# A nanobody against a glycosyl transferase family 3 N-terminal domain-containing protein

Target sequence: MTGDTVDPKGLIAEAYRIEGITPAECRSIFLDWALSVPTGVDARALVAVLLSRHGAPGHPMTTVLRDGLDEAGAPRRRGGRGGRRR

Starting nanobody (VHH): QVQLVESGGGMVQPGGSLRLSCAASGFTFRDYDMSWVRRAPGKGPEWVSTILLFRGSTYYADSVKGRFTISRDNAKNTLYLQMNSLKPEDTALYYCARIAYLGGGRFGFDHWGQGTQVTVSS

Here is the predicted structure of the unmutated complex.
């Protein structure tokens, strides 16, 4: 795919350009990105691509992306399995 | 202690408007993404809208797009829902909910208030 269908709003890329970005901001950016992914698309496959593109060691967004990749079977967009507390 | 207190509900005719407020206390409000959730009589919870802390991005359920607007005022620790063009189907108890990161790329609601009733009928 050409263009940026993996990160259409450039949210993940921007997280790596913001000096002093916090872990809370990175988690919010990740949620914003996840909410923009179309229903039925495998978000974990996209996370793997984002890690390959941007995953600078030690960056708080890299921690969030790795954590999201390790979770198997995430069901709902807003907080995968637990977008709402059950 | 985290507290979320909803207000602004009431009875309105179809086509009317209401603005809901949610007063937050006991946590650093600006550090949290927030949602509105509603529960119609006899039904389970239905997500309505989310506002994110970064850039203030907003998302809406298809059933309310174009009619409802979520917003926040971090200086006042307050979340809002402007509801326009209300329909009988919007009748529900409306909750303000705090989004928490649960790990593993997952998010969920860890706190919400007691809700404010919105009733749309002629």
């Amino acid at each position: 795919m050409t263009g940026d269908t993996v990160d259409p709003k450039g949210l993940i890329a921007e997280a790596y350009r913001i000096e002093g970005i916090t872990p809370a901001e990175c988690r919010s950016i990740f949620l914003d990105w996840a909410l923009s992914v179309p229903t039925g698309v495998d978000a974990r496959a996209l996370v793997a691509v984002l890690l390959s593109r941007h995953g600078a060691p030690g960056h708080p967004m890299t921690t969030v992306l790795r954590d999201g990749l390790d979770e198997a079977g995430a069901p709902r967009r807003r907080g995968g399995r637990g977008g709402r507390r059950r | 202690q985290v507290q979320l207190v909803e207000s602004g509900g009431g009875m309105v005719q179809p086509g009317g408007s209401l603005r809901l407020s949610c007063a937050a206390s006991g946590f650093t409000f600006r550090d949290y993404d927030m949602s509105w959730v509603r529960r119609a009589p006899g039904k389970g919870p239905e997500w309505v809208s989310t506002i994110l802390l970064f850039r203030g991005s907003t998302y809406y359920a298809d059933s309310v797009k174009g009619r409802f607007t979520i917003s926040r005022d971090n200086a006042k620790n307050t979340l809002y829902l402007q509801m326009n063009s209300l329909k009988p189907e919007d009748t529900a108890l409306y909750y303000c909910a705090r989004i928490a990161y649960l790990g593993g790329g997952r998010f969920g609601f860890d706190h919400w208030g007691q809700g404010t009733q919105v009733t749309v009928s002629s």

The site centred on a helical stretch of the target from E25 to L35, where hydrophobic I29, F30, L31 and L35 lay among polar R27, S28 and D32. Target E14 and I18 formed one flank, and acidic D67 and E71 another, ahead of a tail rich in glycine and arginine. The nanobody approached mainly through CDR2 and CDR3, with D33 contributing from CDR1. Residues are numbered sequentially along each chain, not by an antibody scheme.

All structures and outcomes here were computed, so they describe predicted binding and nothing measured. Each mutant was compared with the parent sequence, meaning the best design at that point.

## CDR3 and its neighbours over the central helix

D33R+F107D, in CDR1 and CDR3, was expected to hurt binding badly. In the parent sequence, binder D33 hydrogen-bonded to target S28 and lay against L31, while binder F107 covered target R27, F30 and L31. The mutant could not be placed reliably. A carboxylate on a hydrophobic patch and a long cation in place of a short hydrogen-bond acceptor were both plausible liabilities, but their effects could not be separated.

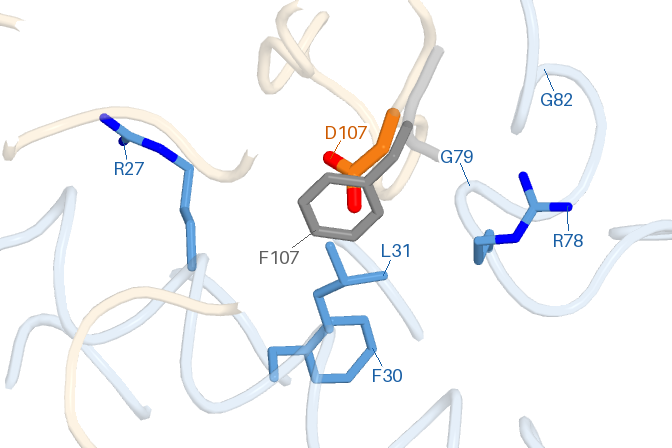
F107D laid onto the parent's pose near target R27, F30 and L31, with the old side chain gray, the new one orange and target residues blue. Dashes in these pictures mark polar contacts in a single prediction; the description keeps to bonds found in a majority of the models.

Y101R+G105H, both in CDR3, was predicted to hurt. Binder Y101 had leaned on target R27 and hydrogen-bonded to D67, whereas binder G105 only grazed target F30, D67 and G68. No dependable complex emerged. The new arginine may have been repelled by R27, or the histidine may have disturbed a turn that needed glycine.

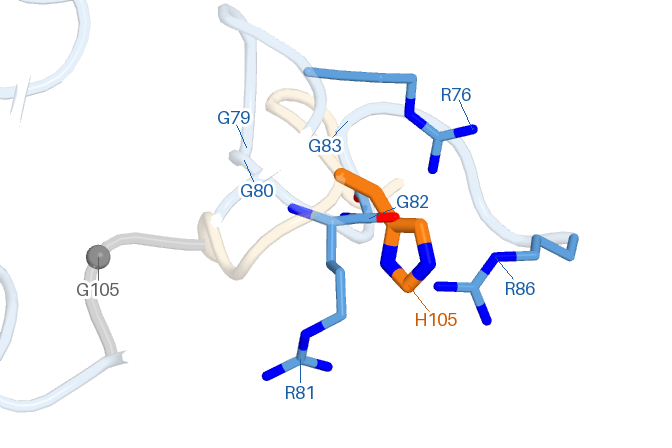
G105H laid onto the parent's pose, with target R76, G79 to G83 and R86.

For A100V+F109Y, also in CDR3, the expectation was no real change. Binder position 100 made no persistent contact as either alanine or valine. The ring at 109 went from brushing target R78 to resting against R84, while binder L53 lost its contact with target E25. The gain and loss may have cancelled, and neither substitution was kept.

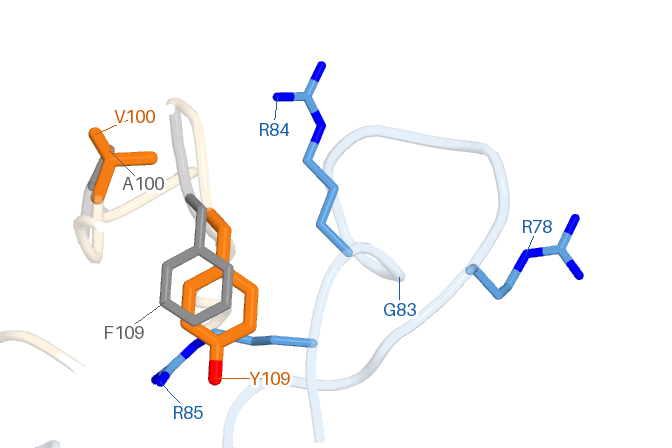
F109Y and A100V, with target R78, G83, R84 and R85.

F109Y alone was likewise expected to make little difference and was not retained. This time the tyrosine met target R81, and the nanobody shifted, loosening the packing of binder R106 against target E71 and of binder F107 against target R27. The change of partner between these mutants suggested that the tail offered no fixed pocket.

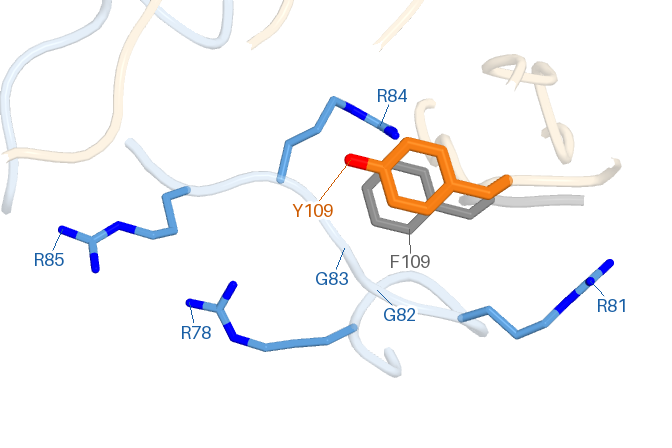
F109Y beside target R78 and R81 to R85.

Y101F, which removed a hydroxyl from CDR3, came out neutral in the prediction. The ring lay against target R27 and D67, and although its hydrogen bond to D67 was gone, the backbone of binder G105 supplied another. In the shifted pose, binder R106 let go of target E71, and binder F107 of target R27. The hydroxyl seemed dispensable while the ring remained, but the parent sequence kept its tyrosine.

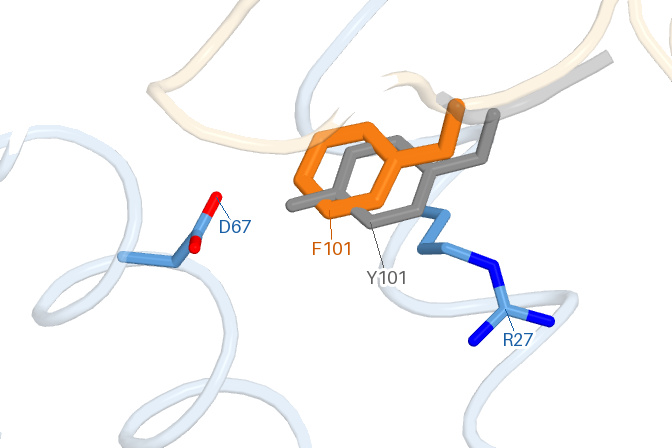
Y101F with target R27 and D67.

## CDR2 and CDR3 on either side of the site

F54L+F107I exchanged a ring in each of CDR2 and CDR3 for a branched aliphatic chain, and was expected to hurt. Binder F54 had nestled among target E14, I18 and I29, with a backbone hydrogen bond to S28, and binder F107 had covered the patch around target F30. The mutant's placement was uncertain. Since both replacements were still hydrophobic, size or flat shape probably mattered at one position or both.

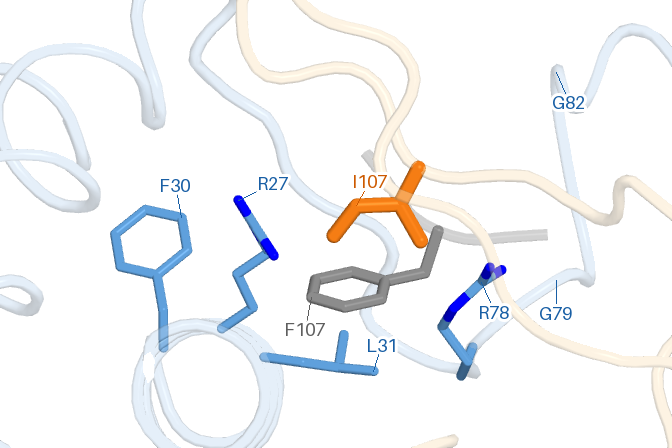
F107I near target R27, F30 and L31.

The prediction for L53N+F107Q was also that it would hurt. Binder L53 had lain along target E25 and S28, its backbone hydrogen-bonded to the serine. With amides replacing both this leucine and the F107 ring, no convincing binding mode was found. Polar groups are costly to bury without partners, which could have applied at either position.

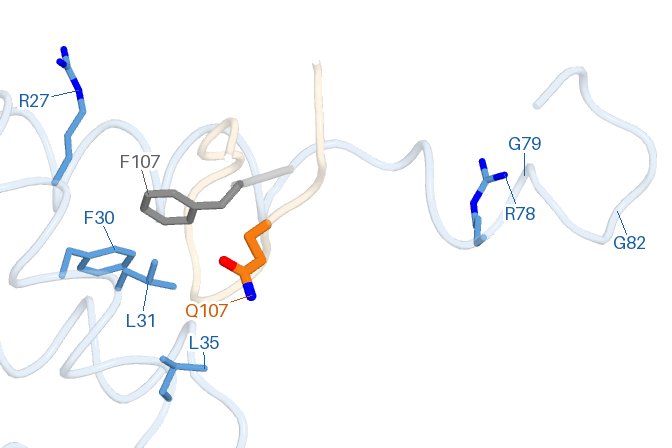
F107Q with target R27, F30, L31 and L35.

R55G+G104S, in CDR2 and CDR3, was expected to hurt as well. The original residues held the flanks, binder R55 through a salt bridge to target E14 and binder G104 through a backbone hydrogen bond to target D67. Glycine could not make that salt bridge, and serine may have strained the CDR3 backbone, but there was no trustworthy structure to decide between these explanations.

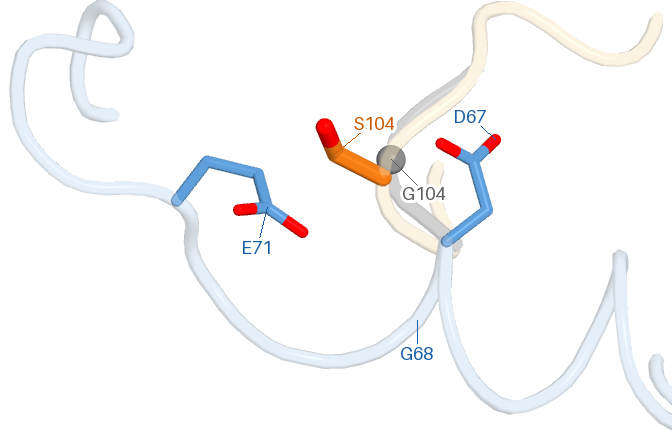
G104S beside target D67, G68 and E71.

## CDR2 against target D32 and L35

Y59H was expected to help, and this mutant became the parent sequence. The binder's tyrosine had hydrogen-bonded to target K9 and to both the side chain and backbone of D32, while touching D32 and L35. Histidine kept a hydrogen bond to D32 and the contact with L35, and the pose moved. The smaller ring may have let the nanobody settle more comfortably, though the contacts alone did not explain the gain.

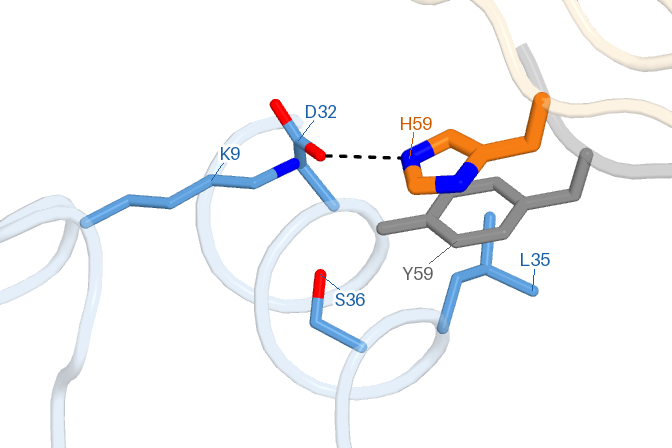
Y59H with target K9, D32, L35 and S36.

## CDR3 between target R27 and the acidic flank

R106K was predicted neither to help nor to hurt, so arginine stayed. In the new parent sequence, binder R106 formed a salt bridge with target E71 but also pressed against the like-charged target R76. Lysine found no lasting partner, and as the pose shifted, binder F107 slipped off target R27. Losing an attraction and a repulsion together may have left the balance unchanged.

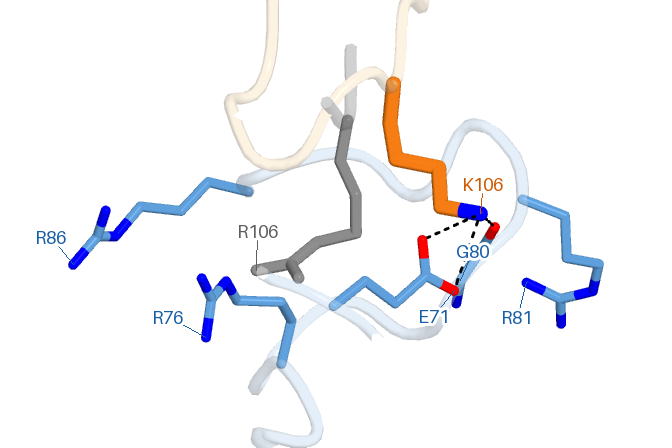
R106K near target E71, R76, G80, R81 and R86.

With F107Y, expected binding stayed about level. The binder's ring still covered target F30 and L31, and its packing against R27 gave way to a hydrogen bond with that residue's backbone. Binder F109 also gained a contact with target G83. Position 107 apparently tolerated a polar group carried on an aromatic ring, but the substitution was not adopted.

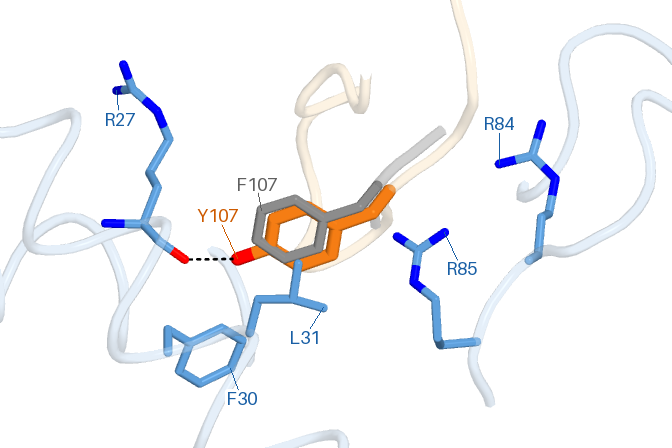
F107Y with target R27, F30, L31, R84 and R85.

Y101E was expected to hurt severely. Binder Y101 had spanned target R27 and D67, and with glutamate there the nanobody had no well-defined position. An acid might have paired with R27, but it also removed the ring and probably brought negative charge close to D67.

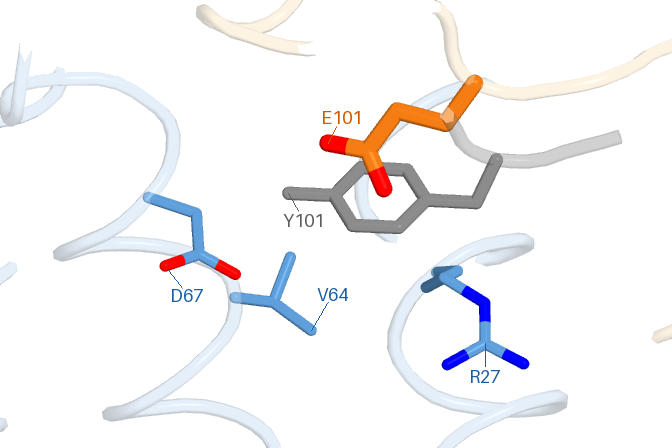
Y101E among target R27, V64 and D67.

## The surface around target S28 and L31

Shortening a CDR2 side chain with L52V was predicted to hurt. The binder's leucine had reached target L31 and D32, whereas valine touched S28 and D32. The nanobody moved, and binder F107 lost its contact with target R27. Leucine's extra length seemed necessary to reach L31 at the hydrophobic centre of the site.

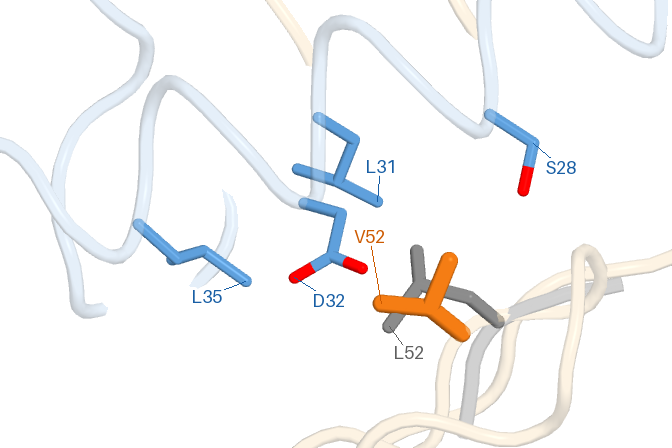
L52V with target S28, L31, D32 and L35.

L53H+F107M, in CDR2 and CDR3, was expected to hurt. Where the binder's leucine had rested on target E25 and S28, histidine only skimmed A24 and S28. Methionine retained target L31 but not R27 or F30, and the shifted pose broke the backbone hydrogen bond from binder G104 to target D67. Both positions lost contact, so neither could be blamed alone.

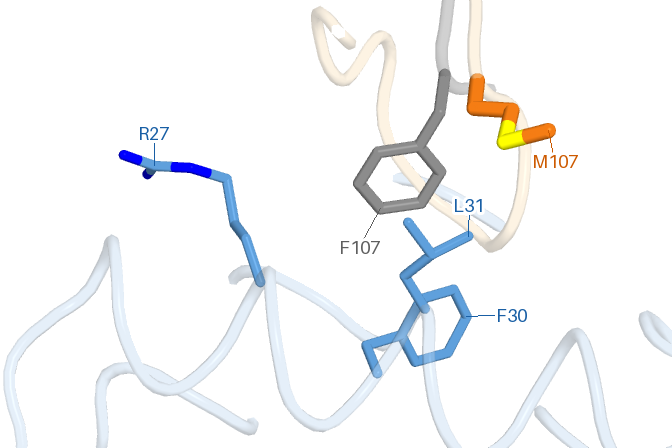
F107M against target R27, F30 and L31.

D33N+F107I was predicted to hurt a great deal. Binder D33, the partner of target S28, lost its charge, and binder position 107 lost the ring that had covered target R27, F30 and L31. No reliable arrangement resulted. The drop was larger than for F54L+F107I, hinting that the aspartate mattered, although the parent sequences differed and D33N was never tested alone.

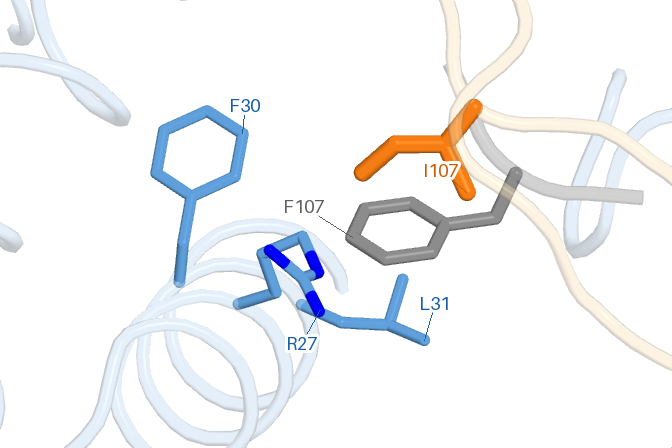
F107I with target R27, F30 and L31.

## The rim of the central helix and the target's tail

L53F+F109Y, in CDR2 and CDR3, was expected to help greatly, and both substitutions joined H59 in the parent sequence. Binder F53 kept leucine's contacts with target E25 and S28 and extended to A24. Binder Y109 settled against target G82 and G83, where phenylalanine had only brushed G80 to G82. The pose shifted, giving up the backbone hydrogen bonds from binder F54 to target S28 and from binder G104 to target D67.

Broader aromatic packing plausibly outweighed those losses. The earlier neutrality of F109Y made L53F a tempting explanation, but that test preceded Y59H and L53F was never made alone, so the credit belonged to the pair.

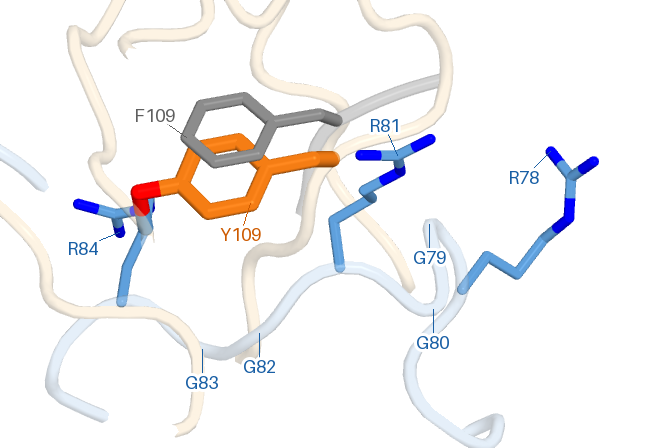
F109Y beside target residues R78 to R84.

## CDR3 at target R27 and D67

Y101D was expected to hurt, and it was not carried forward. The binder's aspartate formed a salt bridge with target R27, replacing the tyrosine's packing there and its hydrogen bond to D67. The pose moved, and binder F54 regained its backbone hydrogen bond to target S28. Taken with the phenylalanine, glutamate and arginine mutants, this suggested that an uncharged ring suited the space between opposite target charges better than a charged side chain did.

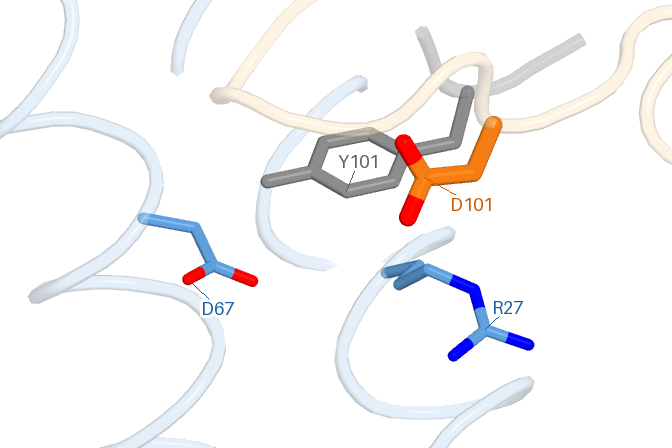
Y101D with target R27 and D67.

## The whole interface

The best design carried L53F+Y59H+F109Y and was predicted to bind far better than the starting nanobody, with a confidently modelled interface.

Its sequence: QVQLVESGGGMVQPGGSLRLSCAASGFTFRDYDMSWVRRAPGKGPEWVSTILFFRGSTHYADSVKGRFTISRDNAKNTLYLQMNSLKPEDTALYYCARIAYLGGGRFGYDHWGQGTQVTVSS

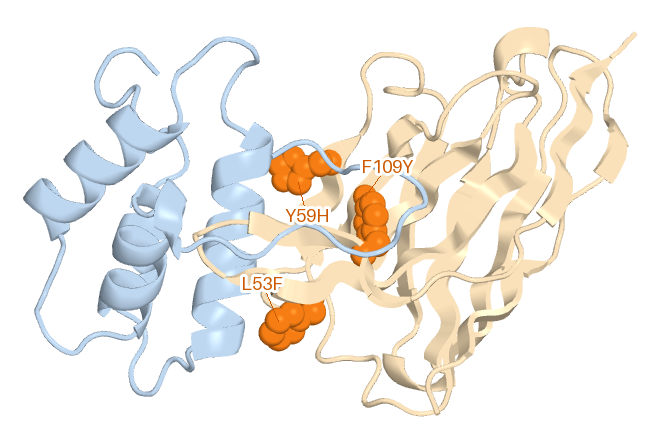
The final complex, with the target pale blue, the binder pale orange and the side chains changed by L53F+Y59H+F109Y as orange spheres.

The predictions favored a binder that covered the target's central helix with large hydrophobic side chains. Binder L52, I99 and F107 surrounded target L31, with F107 also reaching R27 and F30. Binder F53 lay over target A24, E25 and S28, and binder F54 over target I18, E25 and I29. Compact polar residues supplied the hydrogen bonds, binder D33 to target S28 and binder S57 and H59 to target D32, while H59 and T50 also met target L35.

In CDR3, the predictions favored aromatic rings at 101 and 107, with either phenylalanine or tyrosine tolerated. The periphery looked less demanding: binder Y109 rested on the target's tail but was part of a gain only alongside F53, and the salt bridges from binder R55 and R106 were absent from the final interface. The changes to avoid were charge at 101, especially an acid, and a shorter side chain at 52. On the weaker evidence of paired substitutions, the predictions also argued against replacing D33, putting a polar residue at 53, or giving up the rings at 54 and 107.